Scientist: What surface does this minibinder cover on its target, the HTH-type transcriptional repressor YtrA from Planctomycetia?

The target sequence is MFVQVNTANGVPVYDQIARQVAFAVADGVLATGDLVPSVRELAKEIAVNPNTVARAYRELQTQGVVESSPGIGLVVCSGARRACQTQRRTLLRDRVRAMLRETLDAGLSPDEARTLVQAELDRLAPTSR

The starting binder is DESGKIRVGLSSLDGIFTLALRKNGKRLGAAFMTYENADKILKEFVEKVKKKLSEEELKELKKELEEVKEYVKSKQ

The predicted pose of the binder on its target:
């Protein structure tokens, strides 16, 4: 049974795959020296074309997240976690910024936007701010 | 092997989830999944790693994977 990855916001599927691998590295779920799944294995698991996974892996190599280990496959580079954490922060910051821009463009004052954000944070994380 | 020393890690972004099982810092297995195939992938994941686990560790894994399933459903 095959399942397809959704292309949210017009992002190409290979970019979605690359982003998820980077987030897994940022979270420590994939650690330095870990062998990433083969192209065939990952393509099967998330029901996408193997060429799409291969493209995602080339992007991750270009970014320095994974590297070829001859005779073994692709492994997570040392130092990749910090780079992936920075990448994650930038992606999330950009998403927050875009939502705030939309809110201000809709006519909320900065004070109203601040209040809205605080209320939503309180609802989502009532024991921390 | 002591029961309860296994750890299940989960990461997600935009409908793709990454799971890894570790014991004493060693990765015993990993899997990727989506909302639509999580039940199938988690079942296959158990089969893939069960030979590496004691009976008690396997029970703990299955318990943790039910929590993973609920988490994935909550993110739809």
């Amino acid at each position: 049974m095959f399942v397809q990855v959704n292309t949210a916001n017009g992002v190409p599927v290979y970019d979605q795959i690359a982003r998820q691998v980077a987030f897994a590295v940022a979270d420590g779920v994939l650690a330095t020296g870990d062998l990433v799944p083969s192209v065939r294995e990952l393509a099967k698991e998330i029901a996408v074309n193997p060429n799409t996974v291969a493209r995602a892996y080339r992007e991750l190599q270009t970014q320095g997240v994974v590297e070829s280990s001859p005779g073994i496959g692709l492994v997570v580079c040392s130092g990749a976690r910090r780079a992936c954490q920075t990448q994650r922060r930038t992606l999330l910051r950009d998403r927050v910024r875009a939502m705030l821009r939309e809110t201000l463009d809709a006519g909320l004052s900065p004070d109203e936007a601040r209040t809205l954000v605080q209320a939503e944070l309180d609802r989502l994380a009532p024991t921390s701010r | 092997d002591e029961s309860g020393k296994i750890r299940v890690g989960l990461s997600s972004l935009d409908g793709i989830f990454t799971l890894a099982l570790r014991k004493n810092g060693k990765r015993l297995g990993a899997a990727f999944m989506t909302y639509e195939n999580a039940d199938k992938i988690l079942k296959e994941f158990v089969e893939k790693v069960k030979k590496k686990l004691s009976e008690e560790e396997l029970k703990e894994l299955k318990k943790e994977l039910e929590e993973v399933k609920e988490y994935v459903k909550s993110k739809q």

Colleague: Its strands lie across the target's helical stretch from R19 to D27, the loop from V29 to P37, and the helix bearing L42, E45 and I46. The patch is partly hydrophobic and studded with charges. Every structure and outcome discussed here is a computational prediction, not a measurement.

Scientist: Binder loop residue D14 forms a salt bridge with target R95. What does D14E do?

Colleague: It ranks worse than the start. E14 keeps the bridge and reaches target N6 and N9, while binder L13 trades packing on target L91 for Q20. The longer side chain may shift its neighbour unfavorably.

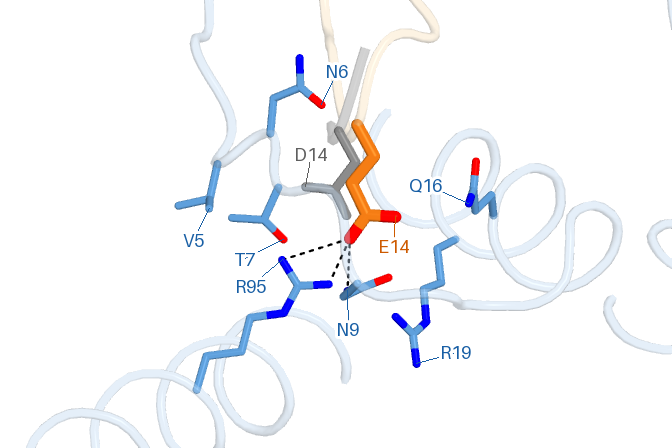
D14E, with the old side chain in gray, the new in orange, and target residues including N6, N9 and R95 in blue. The close-ups each come from a single predicted structure, whose polar contacts are dashed; a bond that most other predictions lack is treated as absent in the text.

Scientist: Binder F32, on strand 3, rests against target Q20, V21, P37 and L42, with a backbone hydrogen bond to E45. How does F32M fare?

Colleague: This variant scores far below the start. M32 retains only Q20 and L42, binder T18 leaves target V29, and binder R27 loses its salt bridge to target D34. In this background, the ring may help seat the whole sheet.

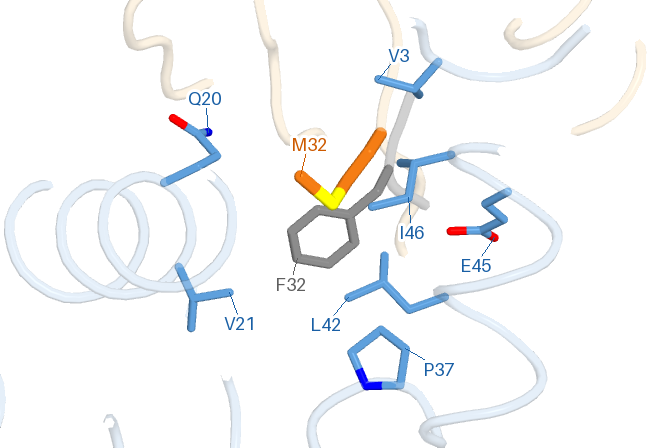
F32M among target Q20, V21, P37, L42 and E45.

Scientist: And L13F? That strand 1 leucine touches target R19, F23 and L91, and its backbone bonds to Q20.

Colleague: The edit is predicted to be damaging. F13 keeps those partners and adds target R95, so the contacts don't explain the loss.

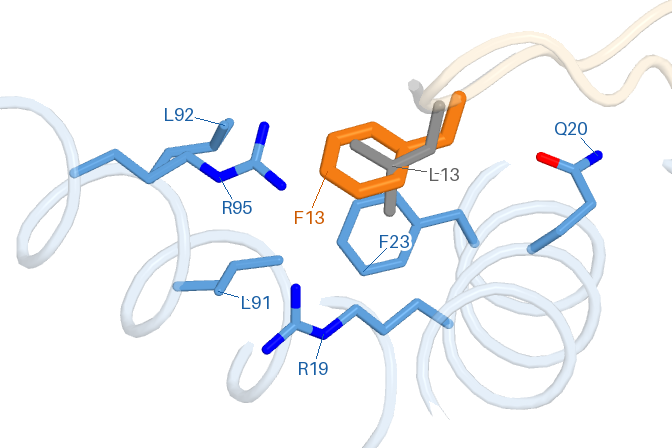
L13F beside target R19, F23, L91 and R95.

Scientist: Binder R27, on strand 3, packs against target D34, forms a salt bridge with it and hydrogen-bonds to the L35 backbone. What about R27Q?

Colleague: It ranks better and becomes the running best. Q27 preserves the packing and the hydrogen bond, suggesting that the bridge is dispensable. Binder L13 and T18 lose contact with target L91 and V29 respectively, and the source of the gain is unclear.

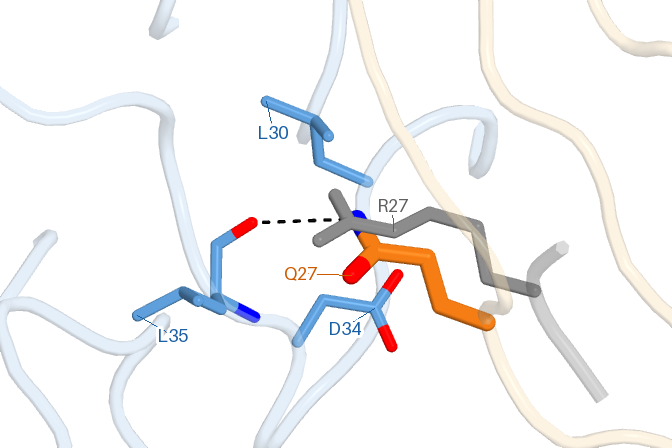
R27Q near target L30, D34 and L35.

Scientist: With Q27 in place, what does F32M do at the ring's site between target Q20, V21, P37 and L42?

Colleague: Here it is predicted to be tolerated, level with the running best, which keeps F32. M32 gives up V21 and P37 but holds the backbone bond to target E45, and binder S11 gains a bond to the backbone of target A24. The cost of methionine seems to depend on the surrounding sequence.

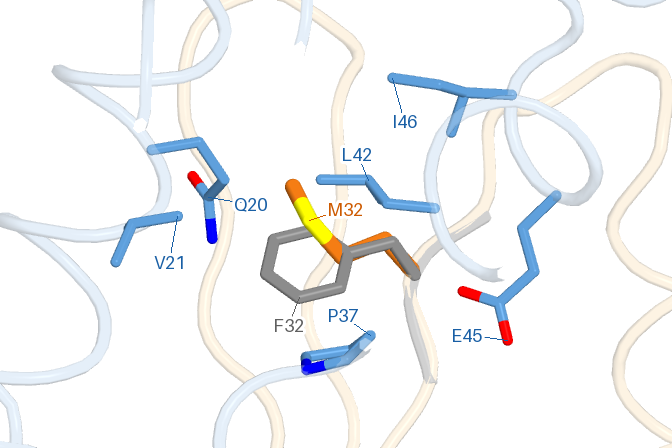
F32M with target Q20, V21, P37, L42 and E45.

Scientist: Binder G9, on strand 1, only grazes target V29. How does G9E compare?

Colleague: It scores below the running best. E9 now lies against V29, and a carboxylate is probably a poor partner for that hydrophobic side chain.

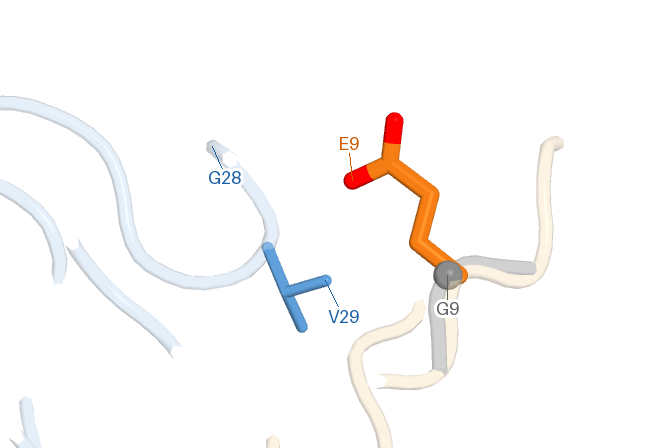
G9E next to target G28 and V29.

Scientist: In binder helix 1, N37 hydrogen-bonds to the backbone of target E45, and I41 leans on that residue. What happens with N37T and I41T together?

Colleague: The pair is predicted to be advantageous and joins R27Q in the running best. Both threonines pack against E45 and bond to its backbone, T37 also meets target I46, and binder E44 gains a salt bridge to target K44. Threonine's hydroxyl and methyl plausibly suit a site offering both backbone bonding and packing, though neither edit can be credited alone.

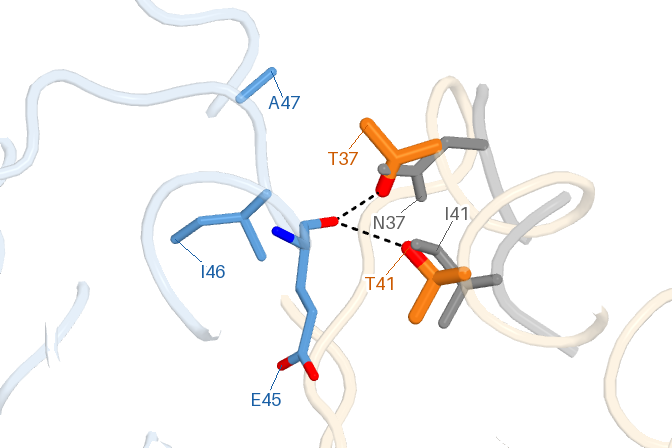
N37T and I41T against target E45, I46 and A47.

Scientist: Binder M33, on strand 3, makes only glancing contact with target E45 and I46. What about M33R?

Colleague: It ranks far worse, and the binder can no longer be placed reliably on the target. There are no contacts to interpret, though a charge here might disturb the binder's own packing.

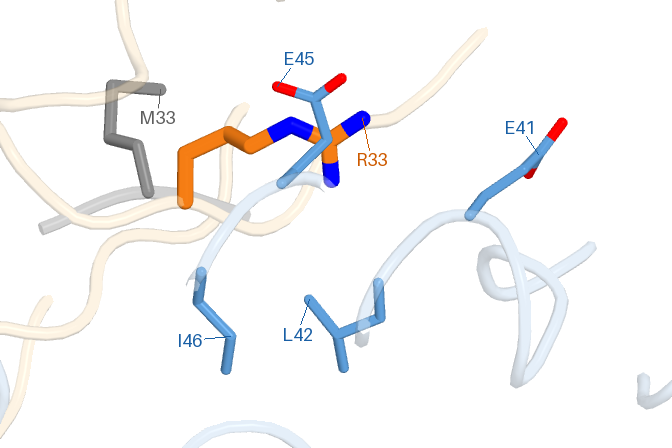
M33R with target E41, L42, E45 and I46.

Scientist: Binder S12, on strand 1, brushes target Q20 and F23, while binder loop residue E36 touches target Q4. What do S12Y and E36Q do together?

Colleague: The ranking hardly moves, and neither is kept. Y12 stays marginal and Q36 has no lasting target contact, while binder L13 adds packing on target Q20 and binder I16 on target I46. Both edited positions look peripheral, although opposing effects could cancel.

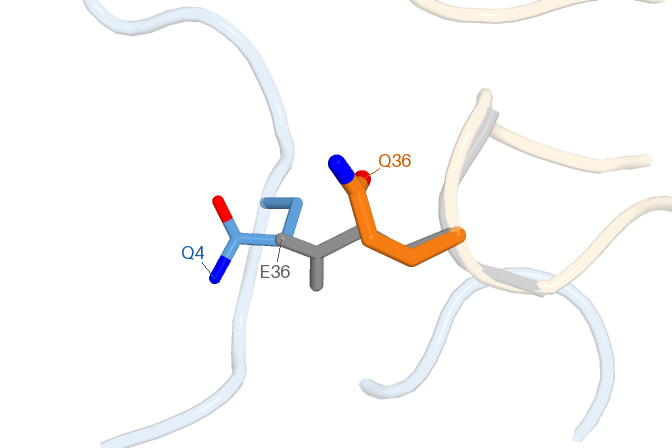
E36Q near target Q4.

Scientist: And A31Y, where the strand 3 alanine just reaches target P37 and E45?

Colleague: That variant ranks worse. Y31 settles against E45, so perhaps the ring crowds a residue that the binder already engages.

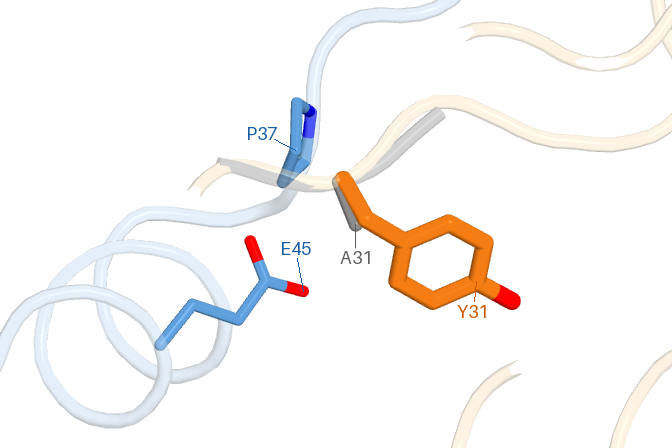
A31Y beside target P37 and E45.

Scientist: Binder L10, on strand 1, skims target V29. How does L10F do?

Colleague: It is predicted to be tolerated, but isn't carried forward. F10 only brushes target V29 and R129, and binder T18 loses target L30. The ring seems to find little to grip.

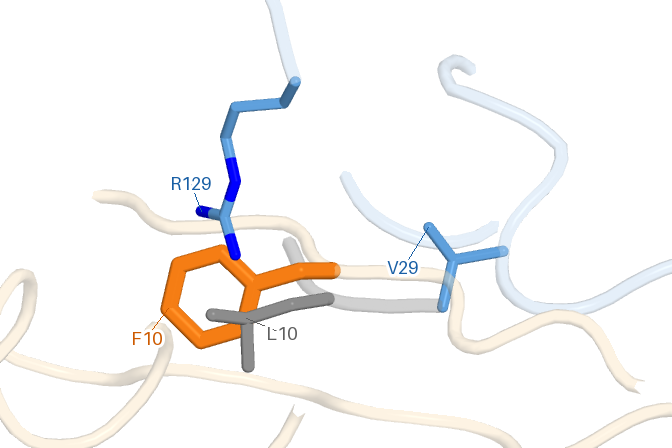
L10F with target V29 and R129.

Scientist: Binder Q27 lies against target D34 and bonds to the L35 backbone. What does Q27D give?

Colleague: A variant that scores below the running best. Both contacts survive, but the new carboxylate sits close to that of D34, making repulsion a likely cause.

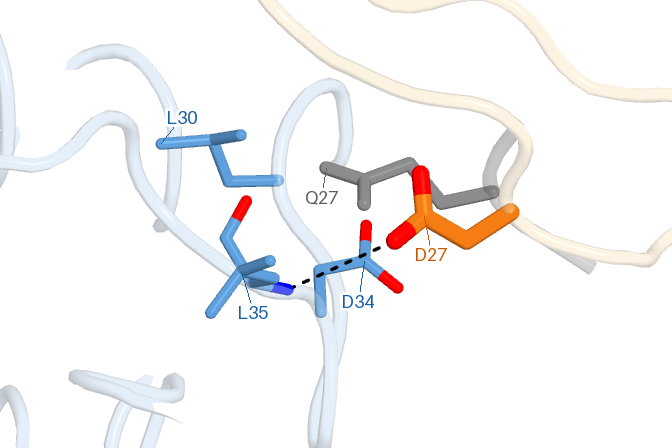
Q27D near target L30, D34 and L35.

Scientist: What of S12T, at the serine on the fringe of target Q20 and F23?

Colleague: It ranks about the same, so S12 stays. T12 is just as loosely engaged, which fits a side chain contributing little.

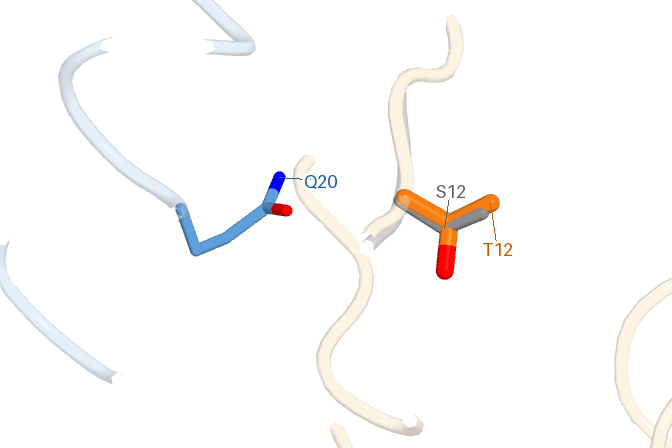
S12T beside target Q20.

Scientist: Binder E44, in helix 1, has its salt bridge to target K44. How does E44R fare?

Colleague: The charge reversal is predicted to be tolerated, though it isn't adopted. R44 loses the bridge and rests against K44, suggesting that this ion pair adds little.

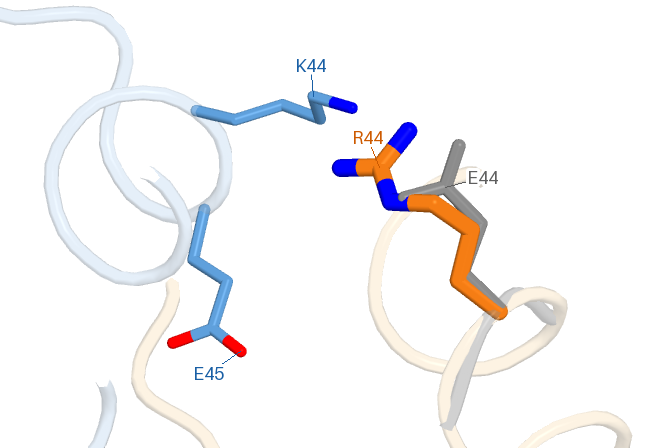
E44R with target K44 and E45.

Scientist: Suppose S12G is combined with F32M, replacing the serine near target Q20 and F23 and the ring on Q20, V21, P37 and L42?

Colleague: The variant scores level with the running best, which stands. M32 misses P37 but keeps the other partners and the backbone bond to target E45, while binder S11 adds a hydrogen bond to target Q20. Methionine apparently fills enough of the site here.

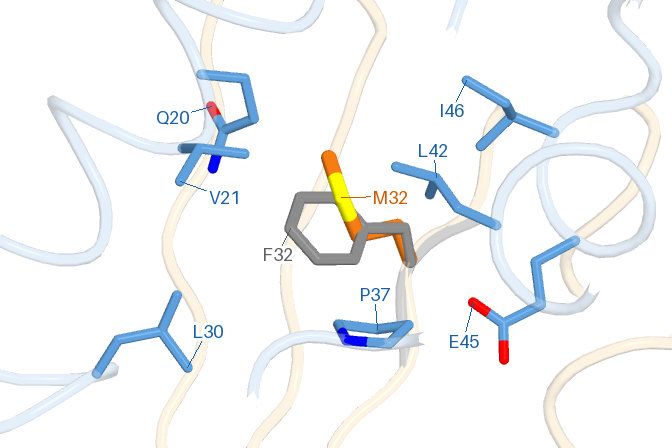
F32M among target Q20, V21, L30, P37 and L42.

Scientist: Binder D14 pairs with target R95, and binder T37 contacts target E45 and I46. What about D14I with T37E?

Colleague: Together they are predicted to be severely damaging, leaving no trustworthy bound arrangement. Removing the R95 bridge or putting an acid beside target E45 could each be responsible, and this variant can't separate them.

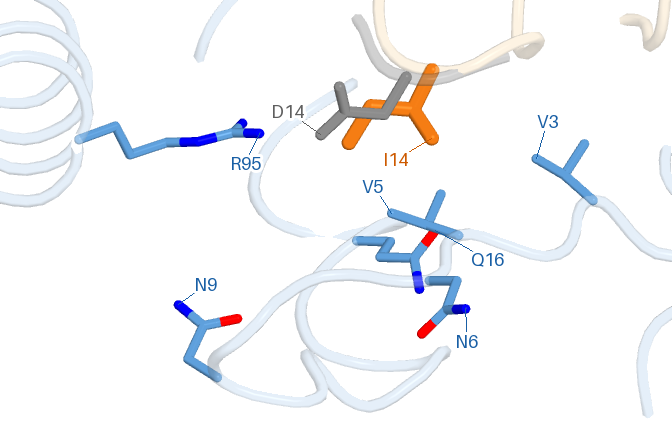
D14I near target N6, N9, Q16 and R95.

Scientist: Binder loop residue K5 has no stable target partner, while F32 covers target Q20, V21, P37 and L42. How does K5S with F32M rank?

Colleague: About even, and neither edit is kept. S5 is likewise unengaged, and M32 holds Q20, V21, L42 and the bond to target E45. Binder S11 gains hydrogen bonds to target Q20 and the A24 backbone. Methionine is tolerated whenever that E45 bond survives, so the strand's seating may matter more than the ring.

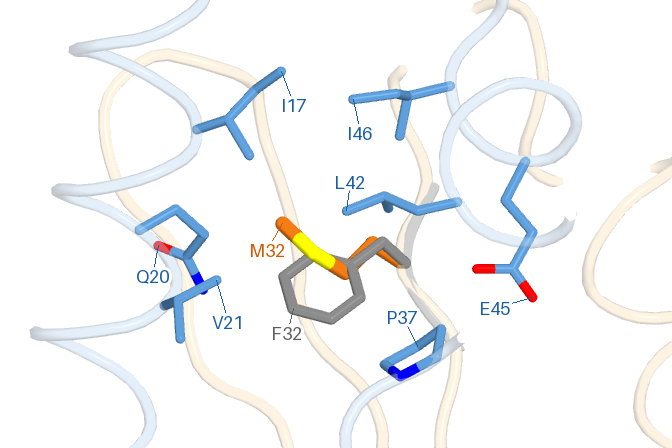
F32M with target I17, Q20, V21, L42 and E45.

Scientist: Which design is best overall?

Colleague: The one carrying R27Q, N37T and I41T. It ranks far better than the start, and its interface is predicted with confidence.

Its sequence is DESGKIRVGLSSLDGIFTLALRKNGKQLGAAFMTYETADKTLKEFVEKVKKKLSEEELKELKKELEEVKEYVKSKQ

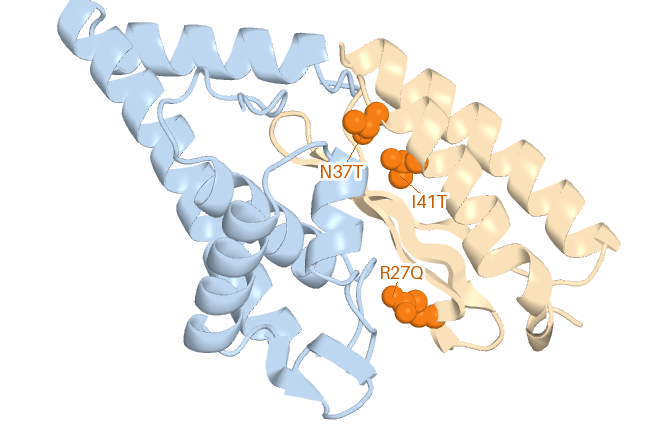
The final complex, with the target pale blue, the binder pale orange, and the side chains changed by R27Q, N37T and I41T as orange spheres.

Scientist: So what does this target want from a binder?

Colleague: The predictions favor a hydrophobic centre, with binder L13 on target R19 and F23, binder I16 on target V5 and I17, and binder F32 on target V21, P37 and L42. Leucine outranks phenylalanine at 13, and phenylalanine is the safer choice at 32, since methionine matches it only in variants carrying Q27. Binder S11, T18 and R22 supply modelled hydrogen bonds, though no edit tests them.

Around that centre, the predictions favor polar binder residues: a short acid at 14 facing target R95, neutral glutamine at 27 by target D34 and L35, and threonines together at 37 and 41 on the backbone of target E45. Binder positions 10, 12 and 44 look permissive. The things to avoid are acids at 9 and 27, tyrosine at 31, arginine at 33, and D14I combined with T37E.